# Interface substitutions in a minibinder against a RelE/StbE family toxin

The binder covered a mostly helical surface near the N-terminus of its target, a RelE/StbE family mRNA interferase toxin from a type II toxin-antitoxin system of Acidobacteriota. This surface comprised two helices, the loop between them and a tryptophan on a nearby strand. All structures and outcomes below came from computation, and no affinity was measured.

Target sequence: MQLRWTEAAAADLERIADYLLAQSPDRAPDLVKSLYHAPEALLEFPRRGRPGKKTDTRELVLSPLPWIVVYTVRDDVVHVVRILHGAQRWP

Starting binder, 92 residues: SVEERHRREAERIENPLLRKYYNYMFRAVKHYVEGHGVDLEASADRLFDMLDKAEKLLARLLKEGRFPVEAWVEANDIAMDFARDVVAEARR

At the start, binder helix 2 faced target Glu14, Asp18, Leu21, Pro25 and Asp26. Binder Phe67, in a loop, rested on target Trp5 and Ala10, while binder helix 4 reached from target Leu13 and Ala17 to Lys33 and Tyr36. Each design carried two substitutions and was compared with the parent, the best design up to that point. Substitutions were always in the binder and were carried forward only where a design became the parent.

## The charged contacts and their aromatic neighbours

The design with tyrosine in place of Lys20 and arginine in place of Asp77 showed a large loss in predicted affinity. Binder Lys20 had formed salt bridges with target Glu14 and Asp18, and binder Asp77 with target Lys33. No reliable pose emerged, plausibly because both charge pairings were removed at once.

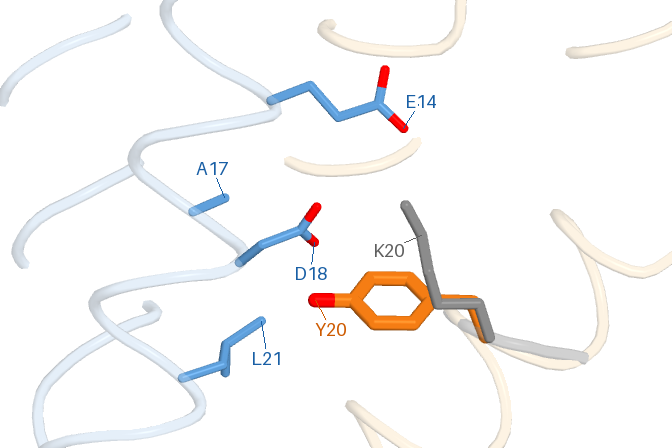
Tyrosine (orange) in place of binder Lys20 (gray), overlaid on the parent's pose, with target Glu14, Asp18 and Leu21 in blue. Here and below, any dashes link polar atoms that lie close in one sampled model; the text counts only contacts that most of the models share.

Aspartate in place of Leu17 and tryptophan in place of Glu70 moved predicted binding little in either direction. Binder Leu17 had only grazed target Glu14, and the aspartate found no steady partner. The tryptophan gave up a hydrogen bond to target Tyr36 but lay against both that ring and target Trp5, perhaps an even exchange.

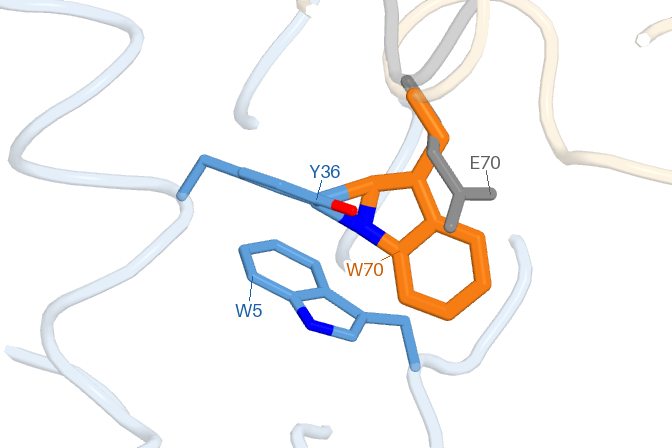
Tryptophan in place of binder Glu70, with target Trp5 and Tyr36.

When histidine was introduced in place of Tyr24 and glutamate in place of Asp77, the computed verdict was essentially no change. The histidine stayed against target Leu21 but lost the tyrosine's hydrogen bond and packing with target Asp18. The glutamate, longer than aspartate but still acidic, preserved the salt bridge to target Lys33.

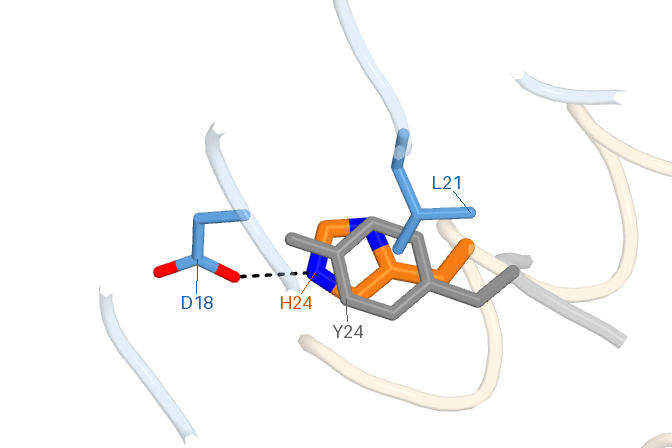
Histidine in place of binder Tyr24, with target Asp18 and Leu21.

## The start of helix 4 and the face of helix 2

Scoring asparagine in place of Val69 and tyrosine in place of Val73 suggested much poorer predicted binding. The valines had sat against target Leu13 and Lys33, respectively, and the new design could not be placed with confidence. An amide beside a hydrophobic residue, a bulky ring in a small space, or both may have been responsible.

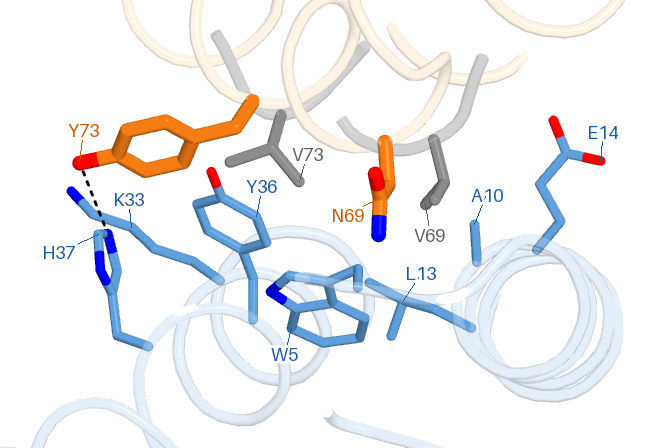
Asparagine and tyrosine in place of binder Val69 and Val73, with target Leu13, Lys33 and Tyr36.

The effect of tyrosine in place of Val69 and isoleucine in place of Val73 was to lower modelled affinity. Again the pose was uncertain. Both side chains had grown, so crowding against target Leu13 and Lys33 was a possible cause.

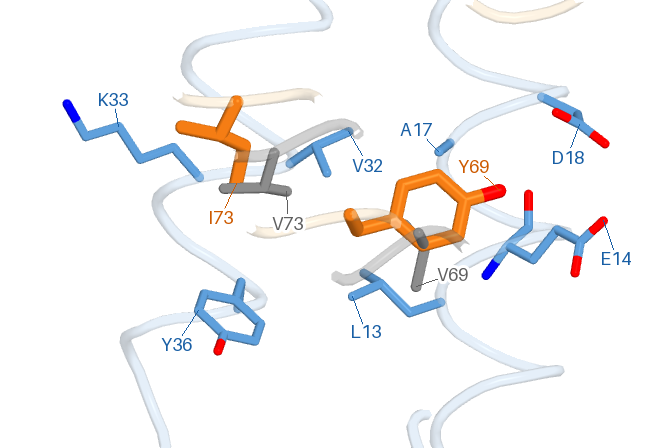
Tyrosine and isoleucine in place of binder Val69 and Val73, with target Leu13, Val32 and Lys33.

With histidine in place of Tyr21 and tyrosine in place of His31, predicted affinity stayed about the same. Each ring took over its predecessor's role: binder His21 hydrogen-bonded to target Glu14, and binder Tyr31 covered target Pro25 and Asp26. The backbone of binder Val69 also gained a hydrogen bond to target Glu14.

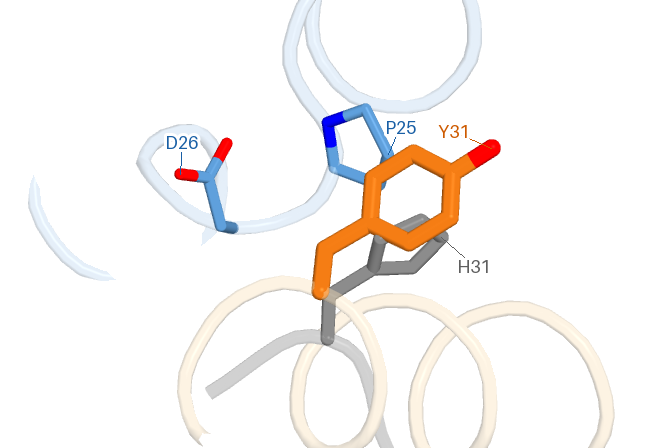
Tyrosine in place of binder His31, with target Pro25 and Asp26.

Serine in place of Ala28 and arginine in place of Pro68 pushed predicted binding upward. Whereas the proline had scarcely reached target Glu14, the arginine formed salt bridges with target Glu7 and Glu14. The serine, like the alanine, made only glancing contacts. Binder Arg27, Trp72 and Val73 gained packing, which, with the new bridges, may have outweighed hydrogen bonds lost by binder Tyr24 and Glu70. This design became the parent.

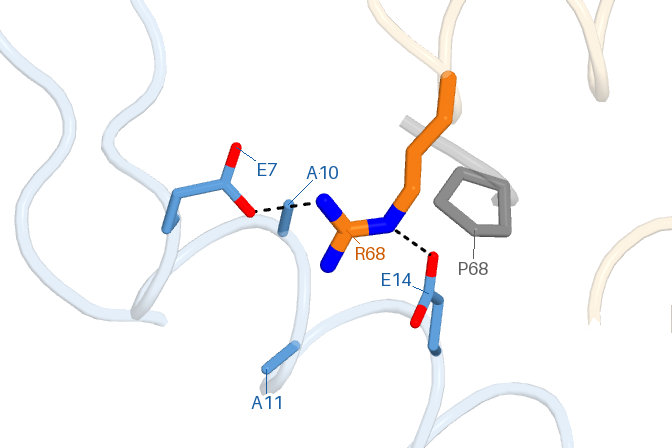
Arginine in place of binder Pro68, with target Glu7, Ala10 and Glu14.

When tyrosine was put in place of Lys20 and tryptophan in place of Val69, the prediction was severe impairment. In this parent the lysine only brushed target Glu14, while the valine fitted against target Ala10 and Tyr36. An indole may have been too large for that space, but no dependable pose was available to separate the two effects.

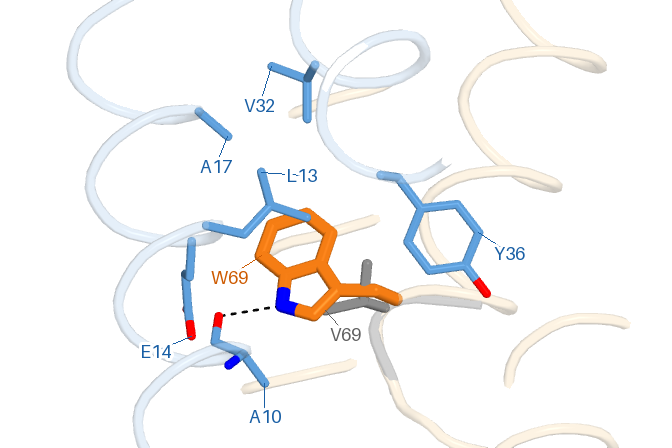
Tryptophan in place of binder Val69, with target Ala10, Leu13 and Tyr36.

## Helix 4 and the loop preceding it

Evaluation of isoleucine in place of Val69 and leucine in place of Asp77 pointed to poorer predicted binding. The isoleucine kept the valine's contacts and added target Leu13 and Glu14, although binder Trp72 lost its packing on the latter. The leucine could not form the salt bridge to target Lys33, a loss that the extra packing apparently failed to repay.

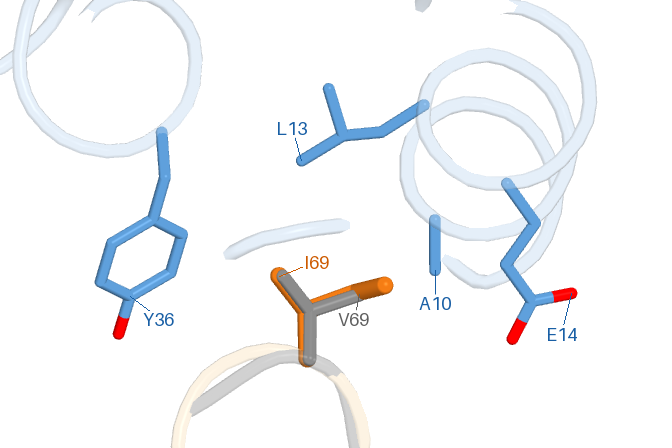
Isoleucine in place of binder Val69, with target Ala10, Leu13, Glu14 and Tyr36.

Methionine in place of Glu70, combined with leucine in place of Asp77, lowered computed affinity. The methionine lay along target Lys33 and Tyr36, but the leucine had no stable contact, and among other changes binder Arg68 lost its bridge to target Glu7. The missing charge pair with target Lys33, common to both Leu77 designs, was a likely contributor.

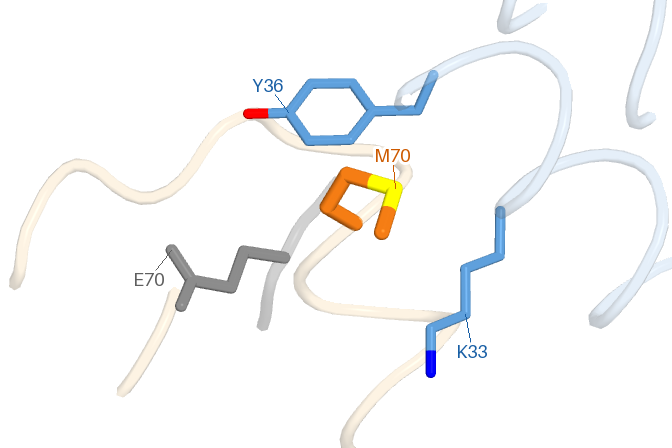
Methionine in place of binder Glu70, with the parent overlaid on the new pose beside target Lys33 and Tyr36.

The design bearing serine in place of Lys20 and leucine in place of Phe67 showed a large loss in modelled affinity. It yielded no trustworthy pose. Removing the ring that had covered target Trp5 and Ala10 may have mattered, as may removing a positive charge near target Glu14.

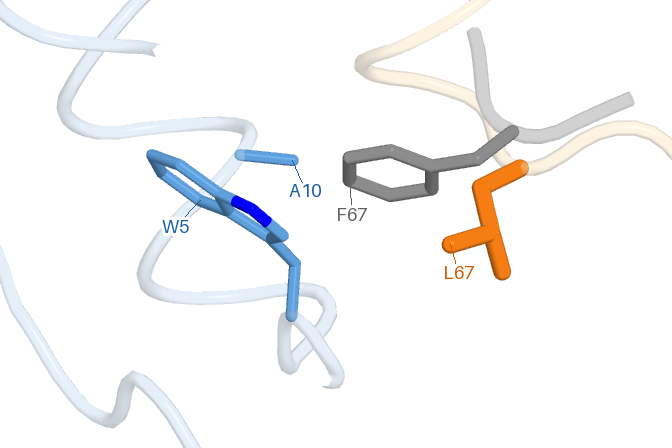
Leucine in place of binder Phe67, with target Trp5 and Ala10.

Asparagine in place of Arg27 and aspartate in place of Phe67 pushed predicted binding downward. The asparagine only skimmed target Leu21, on which the arginine had rested. The small, charged aspartate retained a faint contact with target Trp5 and none with Ala10. Binder Arg68 and Val69 picked up packing on that patch, seemingly too little to compensate.

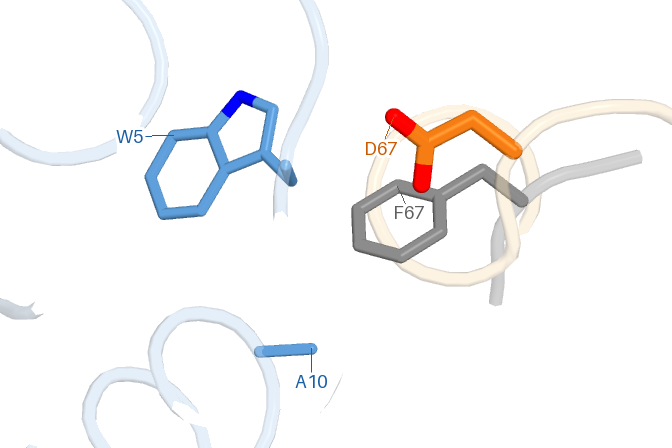
Aspartate in place of binder Phe67, with target Trp5 and Ala10.

When valine was introduced in place of Leu17 and leucine in place of Arg68, the computed verdict was improvement. The valine made no lasting contact. Binder Leu68 gave up both salt bridges, instead lying against target Glu14 and hydrogen-bonding to it through its own backbone. The pose shifted: binder Ser28 gained a hydrogen bond to the backbone of target Pro25 and binder Phe67 reached target Tyr36, while binder Tyr21 and Arg27 lost contacts. The gain may have reflected this overall reseating. This design became the parent.

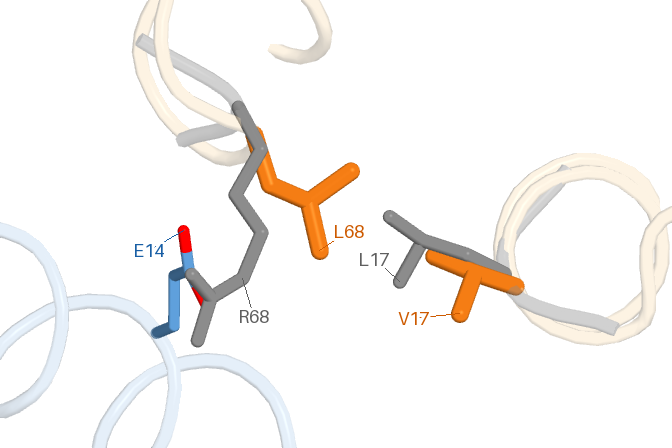
Leucine and valine in place of binder Arg68 and Leu17, with the parent overlaid on the new pose beside target Glu14.

## The two target helices and their connecting loop

Scoring phenylalanine in place of both Lys20 and Glu70 suggested far poorer predicted binding. In the parent, the lysine paired with target Asp18 and the glutamate hydrogen-bonded to target Tyr36. Phenylalanine could supply neither interaction, which may explain why no convincing pose was found.

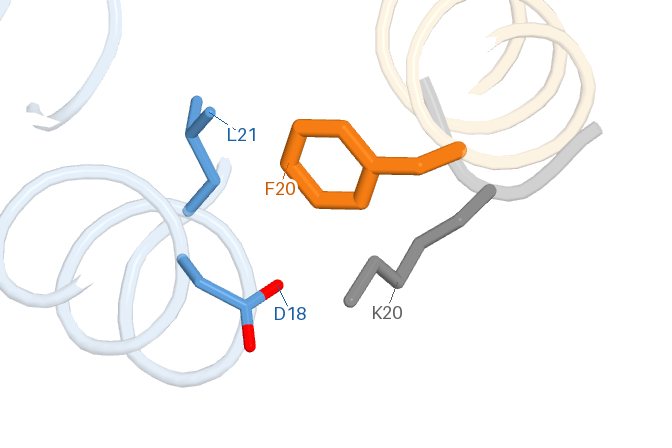
Phenylalanine in place of binder Lys20, overlaid on the parent's pose, with target Asp18 and Leu21.

The effect of asparagine in place of His31 and valine in place of Glu70 was to lower modelled affinity sharply. Binder position 31 moved from target Asp26 to Pro25, and the valine touched target Tyr36 without the former hydrogen bond. Binder Ser28 lost its bond to the target loop, and binder Val69 and Val73 each lost packing. New contacts from helix 2 to target Glu14 and Asp18 apparently did not make up the difference.

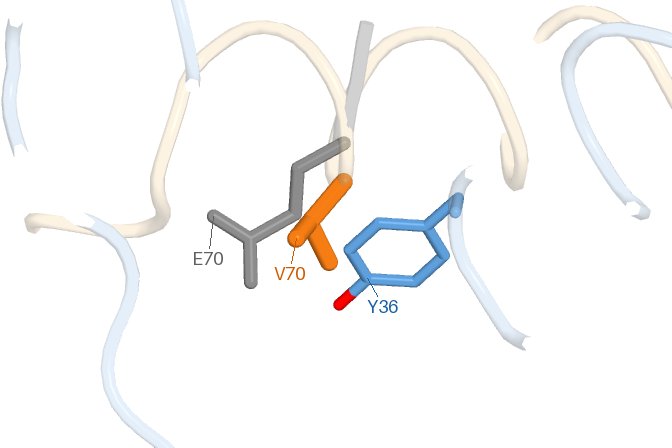
Valine in place of binder Glu70, with target Tyr36.

The design with leucine in place of Trp72 and serine in place of Asn76 showed a large gain in predicted affinity. The tryptophan had pressed against target Leu21, Pro29 and Val32, whereas the leucine only grazed target Ala17 and Leu21. Binder position 76 remained marginal. Elsewhere, binder Arg27 gained a hydrogen bond to the backbone of target Leu21, and binder Tyr21 and Ser28 settled against target Asp18 and Pro29, respectively. The substituted residues' own contacts did not explain the result, though reduced bulk may have let helix 2 seat better. This design became the parent.

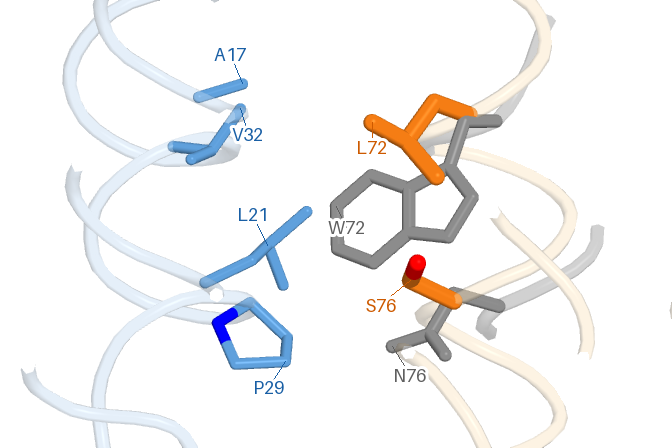
Leucine and serine in place of binder Trp72 and Asn76, with target Ala17, Leu21, Pro29 and Val32.

Arginine in place of both Tyr24 and Leu68 drove predicted binding steeply downward. The arginines kept the packing on target Leu21 and Glu14 and added salt bridges to target Asp18 and Glu14. However, binder Tyr21 left target Asp18 and Leu21 for a hydrogen bond to Glu14. The new charge pairs may have displaced a more favorable arrangement.

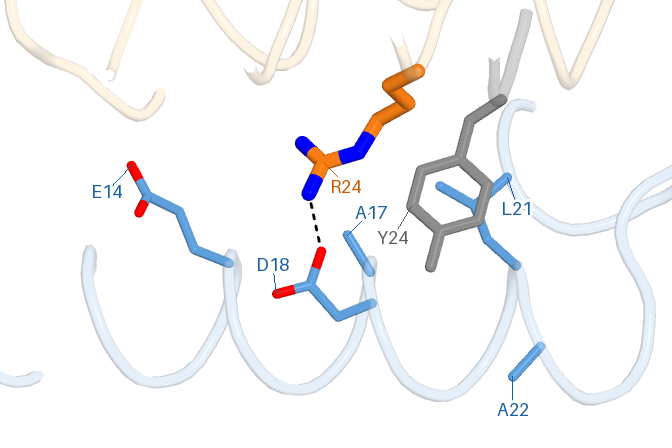
Arginine in place of binder Tyr24, with target Asp18, Leu21 and Ala22.

When tyrosine was put in place of Glu70 and isoleucine in place of Met80, the prediction was severe impairment. The original residues had lain against target Tyr36 and Pro29, respectively, and the new pose was too uncertain to interpret. Bulk at position 70 was a doubtful explanation by itself, since tryptophan had been tolerated there in the starting binder.

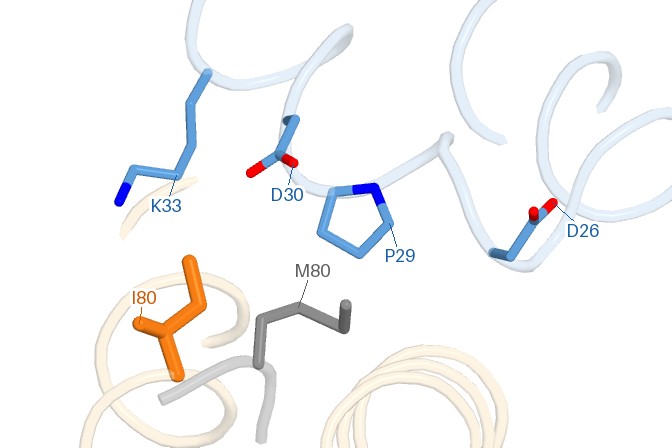
Isoleucine in place of binder Met80, with target Asp26, Pro29, Asp30 and Lys33.

Evaluation of alanine in place of Arg27 and asparagine in place of Ser28 indicated much poorer predicted binding. The asparagine preserved the hydrogen bond to the backbone of target Pro25. The alanine, however, lost both the arginine's bond to the backbone of target Leu21 and its packing on Pro25, and binder Arg84 lost a salt bridge to target Asp30. A looser hold around the target loop was a plausible cause.

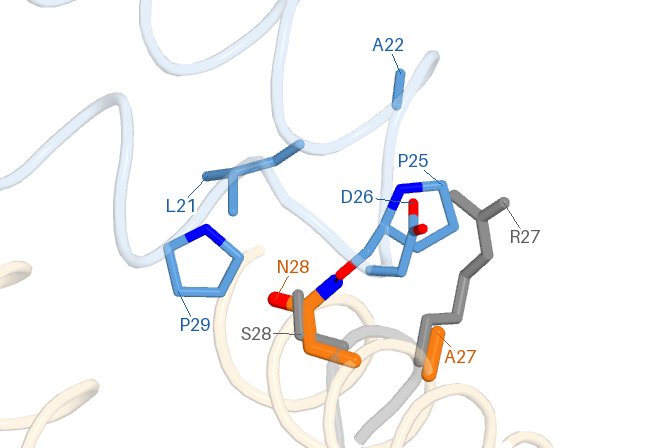
Asparagine and alanine in place of binder Ser28 and Arg27, with target Leu21, Pro25 and Pro29.

## The whole interface

The best design was the one that introduced Leu72 and Ser76, having inherited Val17, Ser28 and Leu68. Its predicted binding was far better than that of the starting binder, and its interface was modelled with confidence.

Final binder: SVEERHRREAERIENPVLRKYYNYMFRSVKHYVEGHGVDLEASADRLFDMLDKAEKLLARLLKEGRFLVEALVEASDIAMDFARDVVAEARR

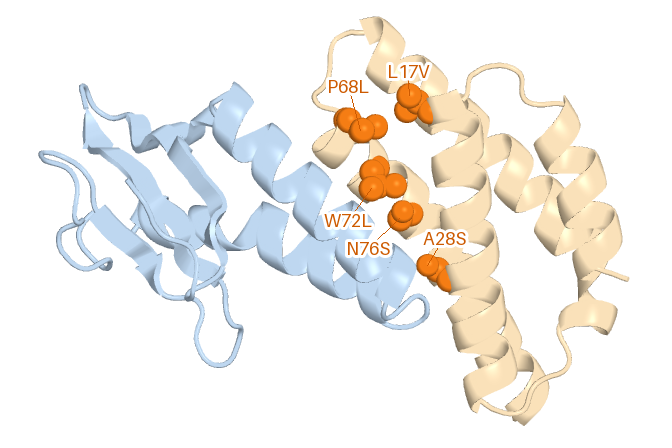
The final complex, with the target in pale blue, the binder in pale orange and side chains that differ from the start as orange spheres.

Because substitutions came in pairs, preferences at single positions remained inferences. The predictions favored complementary charges at binder Lys20, Asp77 and Arg84, facing target Asp18, Lys33 and Asp30, respectively, with glutamate also tolerated at 77. Along binder helix 2, they favored rings at positions 21, 24 and 31, together with side chains at 27 and 28 able to hydrogen-bond to the target backbone.

Elsewhere on the binder, they favored phenylalanine at 67 over target Trp5 and Ala10, leucine at 68 against target Glu14, and compact valines at 69 and 73. Binder Glu70 and Met80 completed the interface at target Tyr36 and Pro29, with smaller side chains than the originals at 72 and 76. The predictions argued against enlarging the valines, removing the charge at 20 or 77, shortening Arg27, or adding salt bridges at the expense of established packing.